User: The target is a type II toxin-antitoxin system RelE/ParE family toxin from the Parcubacteria group.

Target sequence: MFEISFDSRALKDLQTIPRQSALLLSKVLAIMEGNPFAPELRVKKLEDPLVGYRVRKGDYRILFEVVGKKVFVYAIRHRKDAYR

Starting minibinder: EESERTRRMRERRELAQKMASAMWKMYRKLVDIRVERAKERRRRAGGGEEDEEEREELEKEEDEIYGDFWDILIEALKEFLEEEERREREEEE

Expert: All structures here are predicted, and every verdict on binding comes from scoring those models, not from measurement.

User: The first step is W24L, in the binder's first helix. What happens?

Expert: It is predicted to weaken binding sharply. W24 lies against the target's I4, F6, S26 and L29 and hydrogen-bonds to its E33. With leucine, the complex has no reliable modelled arrangement. A smaller side chain with no hydrogen-bond donor probably cannot replace the indole. The starting design remains the parent.

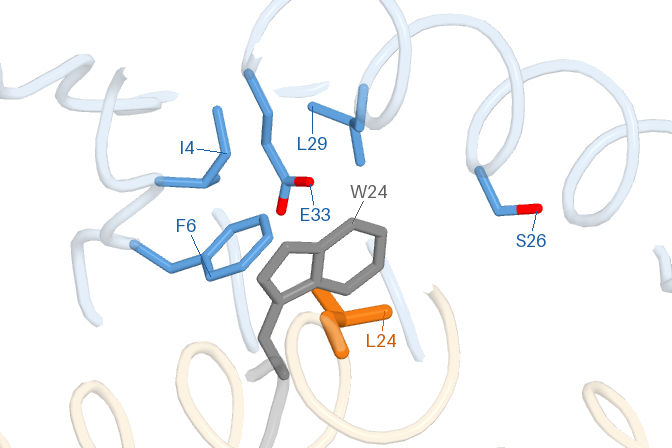
W24L overlaid on the earlier pose near target I4, F6, S26, L29 and E33, with the old side chain gray, the new one orange and target residues blue. Throughout, dashed lines are the polar contacts of just the one model drawn; a bond that most other predictions lack is treated as absent in the text.

User: What about K78Q, in the second helix?

Expert: The score is essentially unmoved. Glutamine rests against the target's Q15 just as lysine does, so the positive charge seems dispensable. Binder Y66 also picks up target L23, but the parent stays.

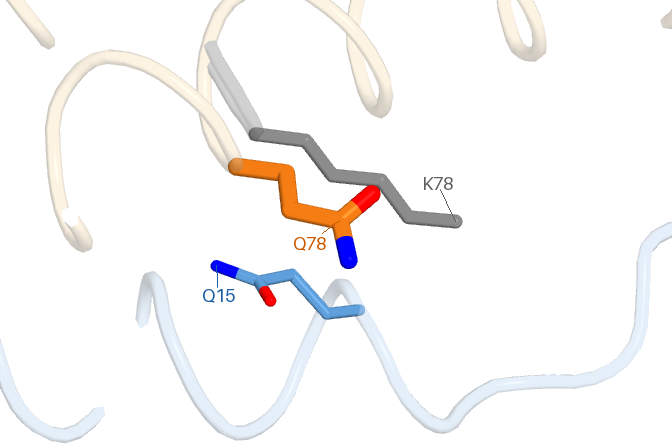
K78Q beside target Q15.

User: And L81I, one turn further along?

Expert: The calculation has no preference. Leucine touches the target's L11, while isoleucine also reaches K12 and Q15, and binder A20 gains target F6. These extra contacts from a side chain of the same size bring no predicted benefit, and the substitution is not kept.

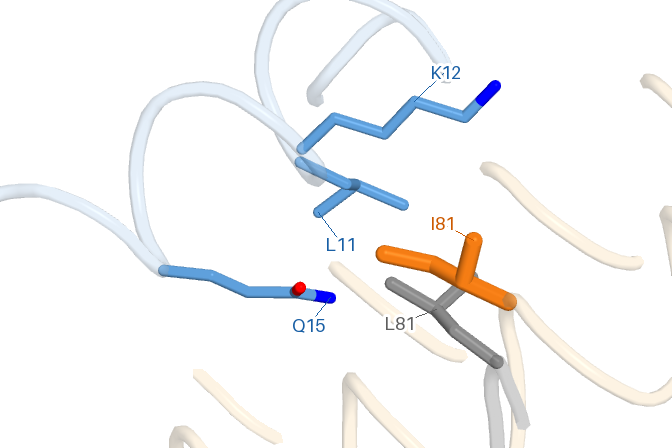
L81I with target L11, K12 and Q15.

User: How do D63W and E85D do together, both in the second helix?

Expert: They are expected neither to help nor to hurt. Position 63 trades a salt bridge with the target's K27 for nonpolar contact with its L23 and L24. The shorter D85 loses the bridge E85 makes to target K12. Elsewhere, binder W70 gains target L23, and binder D68 loses its bridge to target R19. Gains and losses may cancel, and the parent is unchanged.

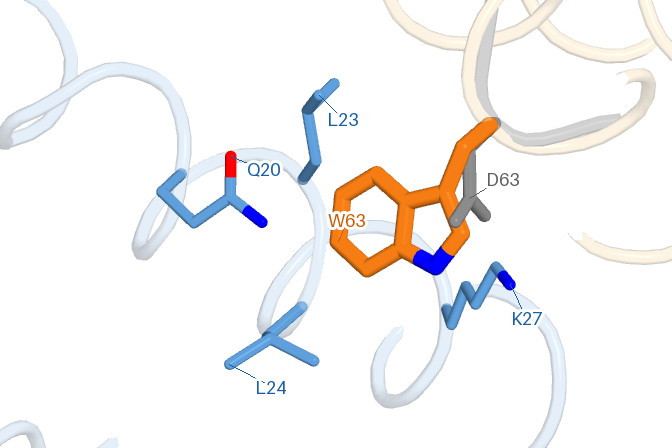
D63W near target Q20, L23, L24 and K27.

User: What does D71Y do in the same helix?

Expert: It is disfavored by the calculation and is dropped. D71 forms a salt bridge with the target's R19, which a bulky, neutral tyrosine cannot do. Losing that pairing is a plausible cause, though the variant's pose is too uncertain to show its contacts.

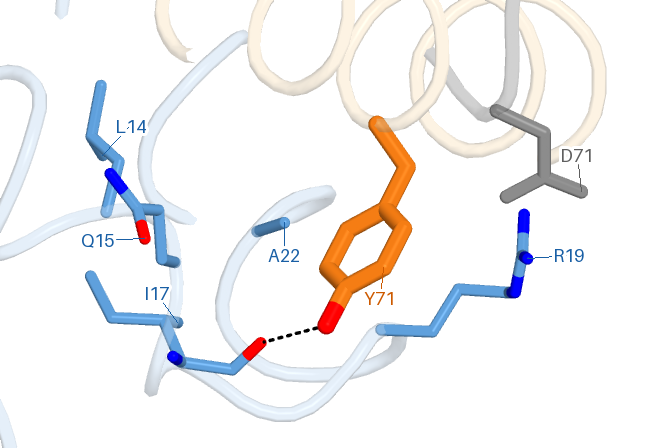
D71Y among target L14, Q15, I17, R19 and A22.

User: Next, R13P in the first helix with L81A in the second?

Expert: Predicted binding stays about level. R13 touches the target's S8, whereas proline has no lasting partner. Alanine gives up target L11 and only grazes Q15. Binder M9 meanwhile finds target D7 and F72, which may compensate, but the separate effects are unknown. Neither substitution carries forward.

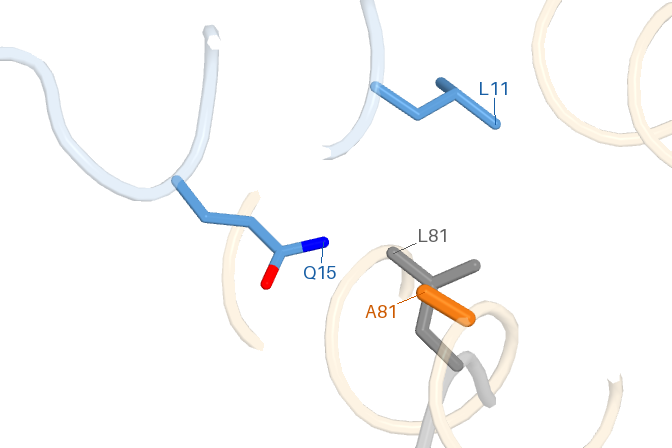
L81A near target L11 and Q15.

User: What if K78G removes that side chain altogether?

Expert: The score registers no real difference. Lysine's contact with the target's Q15 dwindles to a faint touch with glycine. Together with the glutamine result, this suggests position 78 contributes little. The parent keeps K78.

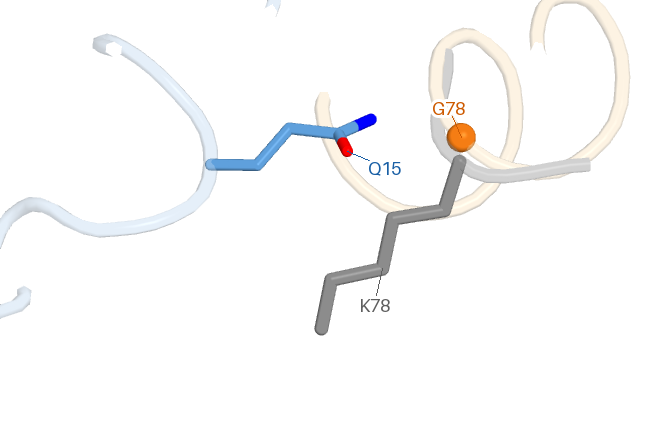
K78G next to target Q15.

User: And Y66H, also in the second helix?

Expert: It is neutral by the score. Tyrosine lies against the target's K27, while histidine contacts its L23 instead, and binder K78 loses touch with target Q15. Either ring seems acceptable here, and the parent stays.

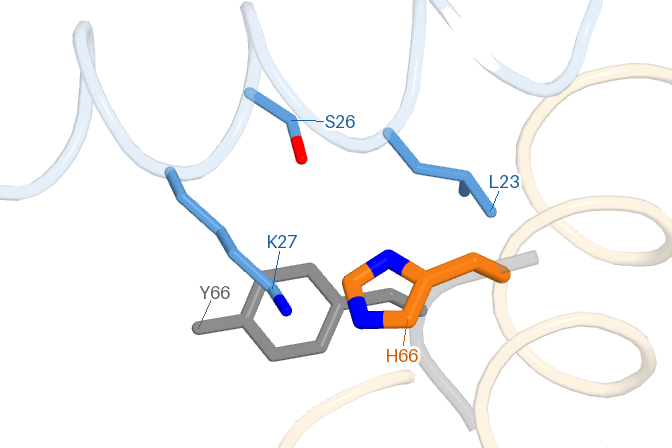
Y66H with target L23, S26 and K27.

User: How does L81F fare?

Expert: It is predicted to strengthen binding greatly and becomes the parent. Where leucine meets only the target's L11, phenylalanine spans L11, K12 and Q15. Isoleucine reaches the same residues without benefit, so the broad, flat ring probably fits this helical surface better.

Elsewhere, binder Q17 gains contact with target S8 and a hydrogen bond to its backbone, and binder W70 bonds to the backbone of target A22. The salt bridges from binder D68 to target R19 and binder E85 to target K12 disappear, so they look expendable.

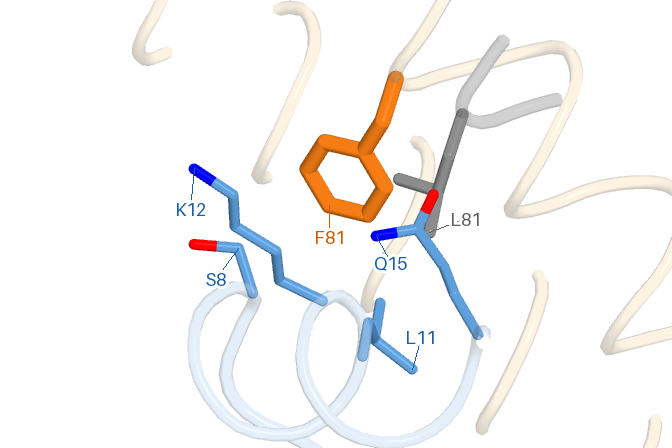
L81F, with the old binder overlaid on the new pose, near target S8, L11, K12 and Q15.

User: On that parent, what does A16P do in the first helix?

Expert: It is expected to hurt, and is not kept. Alanine and proline both just brush the target's L11, but binder R13 loses target S8. Proline lacks the backbone hydrogen a helix needs, so local distortion is a possible cause.

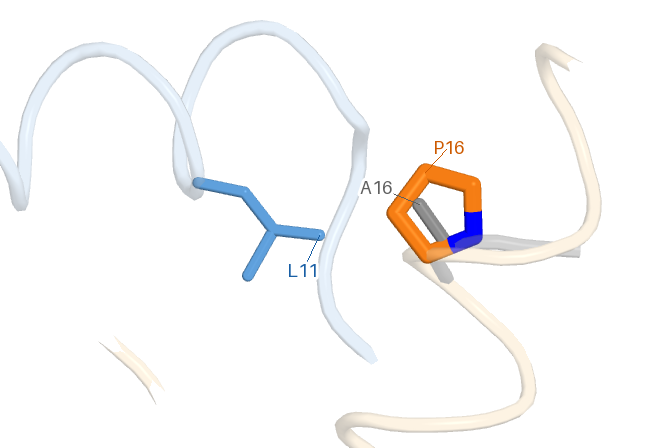
A16P beside target L11.

User: What about Q17Y in the first helix with G67F in the second?

Expert: The pair is inferior by the score, so the parent stands. Y17 keeps the target's D7 and S8 and adds F6 and L11, but lacks glutamine's hydrogen bond to the S8 backbone. G67 scarcely meets target R19 and L23, while F67 presses against both and Q20.

Binder S21 gains a bond to the target's F6 backbone, and binder D63 and Y66 reach target L23. However, binder R13 loses target S8, and binder D71 no longer nestles against target R19. The lost hydrogen bond or crowding could be responsible, and neither substitution can be singled out.

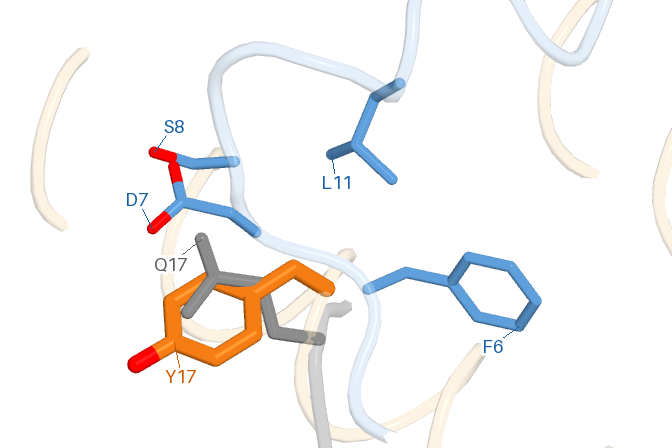
Q17Y with target F6, D7, S8 and L11.

User: And A16I in the first helix with E62W in the second?

Expert: The calculation disfavors them, and both are dropped. Isoleucine firms up alanine's slight contact with the target's L11, and position 62 has no consistent target partner as either glutamate or tryptophan. The contacts do not explain this result.

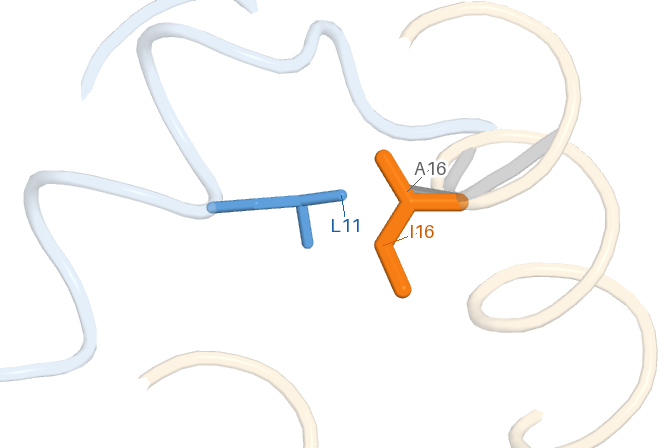
A16I beside target L11.

User: How about R28K in the first helix with D71I?

Expert: Together they are predicted to weaken binding, leaving the parent in place. K28 preserves arginine's contacts with the target's A30 and E33, including the salt bridge. I71 still touches target R19 but cannot pair with its charge, and binder W24 loses target F6. As with D71Y, the missing aspartate is a likely cause, although R28K may contribute.

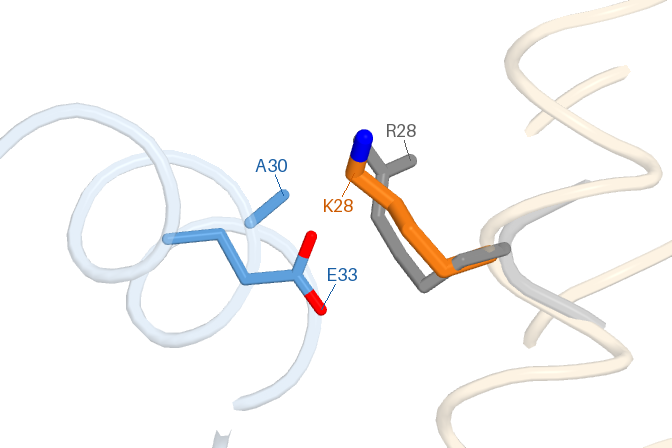
R28K with target A30 and E33.

User: What comes of A20G with R28A, both in the first helix?

Expert: They are expected to hurt badly and are discarded. Glycine nearly loses alanine's contact with the target's L11. A28 gives up target A30 and the salt bridge to E33, which it now only skims.

Binder Q17 also loses its hydrogen bond to target S8, and binder W70 its bonds to target A22 and S26. New contacts from binder S21 to target S5 and F6, and from binder Y27 to target S26, do not make up for this. The lost bridge and a more flexible helix could both matter.

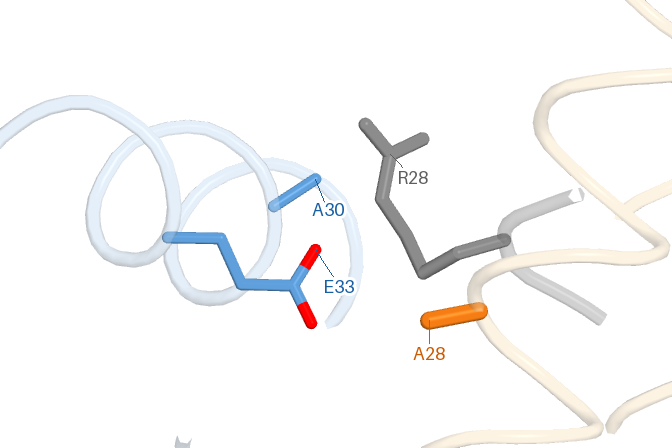
R28A near target A30 and E33.

User: What does F81Q do?

Expert: It is far inferior by the score, so F81 stays. Glutamine still touches the target's L11 and K12, and it hydrogen-bonds to Q15 and the S8 backbone. Binder S21 and Y27 also gain bonds, to the target's I4 backbone and S26. But binder Q17 loses target D7 and its own bond to S8, and binder R13 loses S8 too. Polar contacts apparently cannot replace the ring's nonpolar surface.

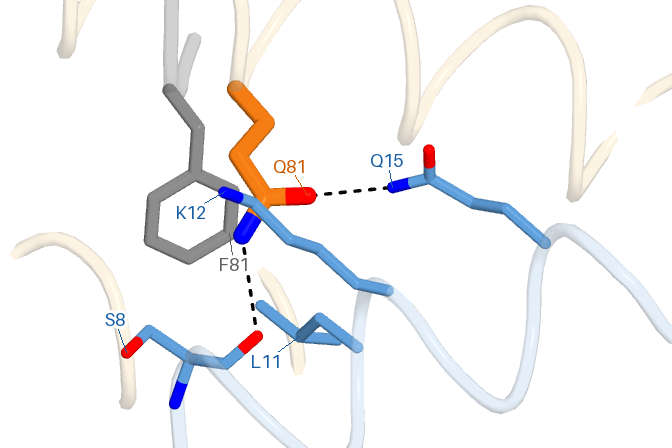
F81Q, with the old binder overlaid on the new pose, near target S8, L11, K12 and Q15.

User: And D32R in the first helix with G67L?

Expert: This pair is favored by the calculation and becomes the parent. D32 has no stable target contact, whereas arginine forms a salt bridge with the target's E33. Leucine settles against target R19 and L23, which glycine hardly reaches, and also suits a helix better.

Binder S21 bonds to the target's F6 backbone and binder D63 and Y66 reach target L23, while binder D71 lies less snugly against target R19 but keeps its bridge. These shifts also accompany Q17Y with G67F, so alone they do not explain the gain. Either substitution, or both, may be responsible.

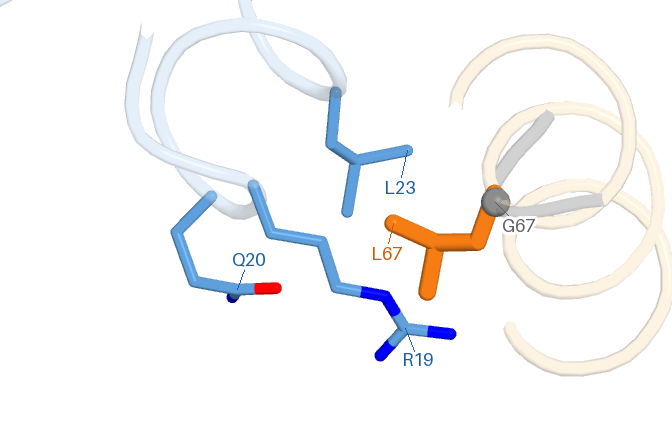
G67L with target R19, Q20 and L23.

User: What about Q17V with W70L, in the second helix?

Expert: They are predicted to weaken binding severely, and neither is kept. Valine retains the target's F6, D7 and S8 but loses the hydrogen bond to the S8 backbone. W70 contacts target L14, A22 and L25 and hydrogen-bonds to S26 and the A22 backbone, while leucine keeps only a contact with A22.

Binder S21 loses its bond to target F6 as well, though binder W24 lies closer against target E33 and binder R13 no longer sits near the like charge of target K12. Losing the indole probably matters, but its effect cannot be separated from Q17V.

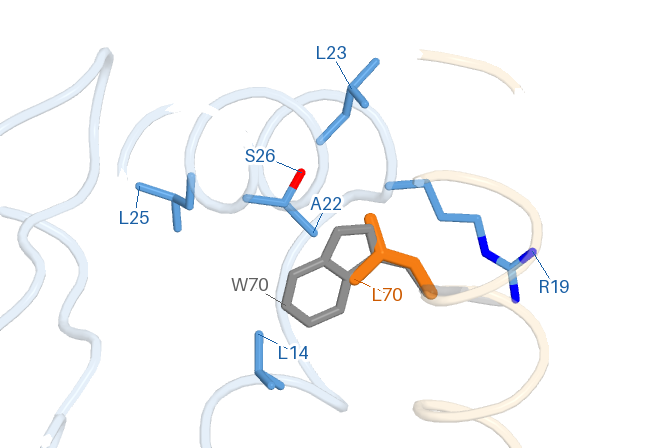
W70L among target L14, R19, A22, L23, L25 and S26.

User: Which design is best overall, and what does this target want?

Expert: The best carries L81F, D32R and G67L, and is far superior to the start by the score, with a confidently predicted interface.

Final sequence: EESERTRRMRERRELAQKMASAMWKMYRKLVRIRVERAKERRRRAGGGEEDEEEREELEKEEDEIYLDFWDILIEALKEFFEEEERREREEEE

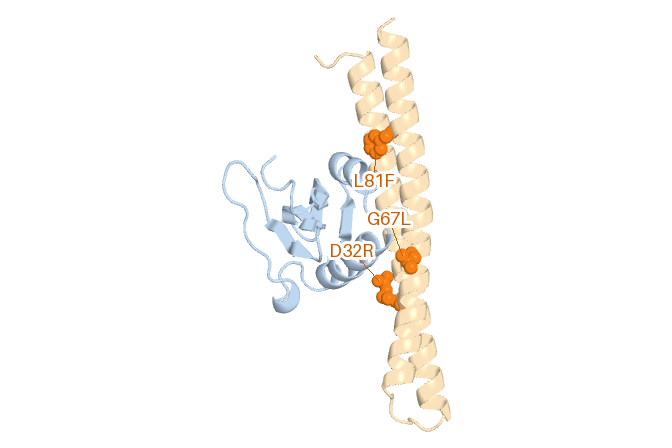
The whole final complex, with the target pale blue, the binder pale orange and side chains that differ from the start as orange spheres.

The predictions favor large aromatic side chains at the binder's main anchors: W24 against the target's I4, F6 and L29, F81 across its L11, K12 and Q15, and probably W70 by its L14, A22 and L25. Both tryptophans also supply hydrogen bonds. The evidence is most direct for positions 24 and 81.

Around these anchors, the calculation favors an acid at binder position 71 facing target R19. Paired substitutions also point, less firmly, to positive residues at 28 and 32 facing target E33, leucine at 67 against target L23, and glutamine at 17 bonding to the target's S8 backbone. Binder positions 63, 66, 78 and 85 appear tolerant of the changes tried.

The predictions argue against shrinking the tryptophans, making position 81 polar, removing the charge at 71, putting proline at 16, or trimming 20 and 28 together. Extra contacts alone do not reliably improve predicted binding.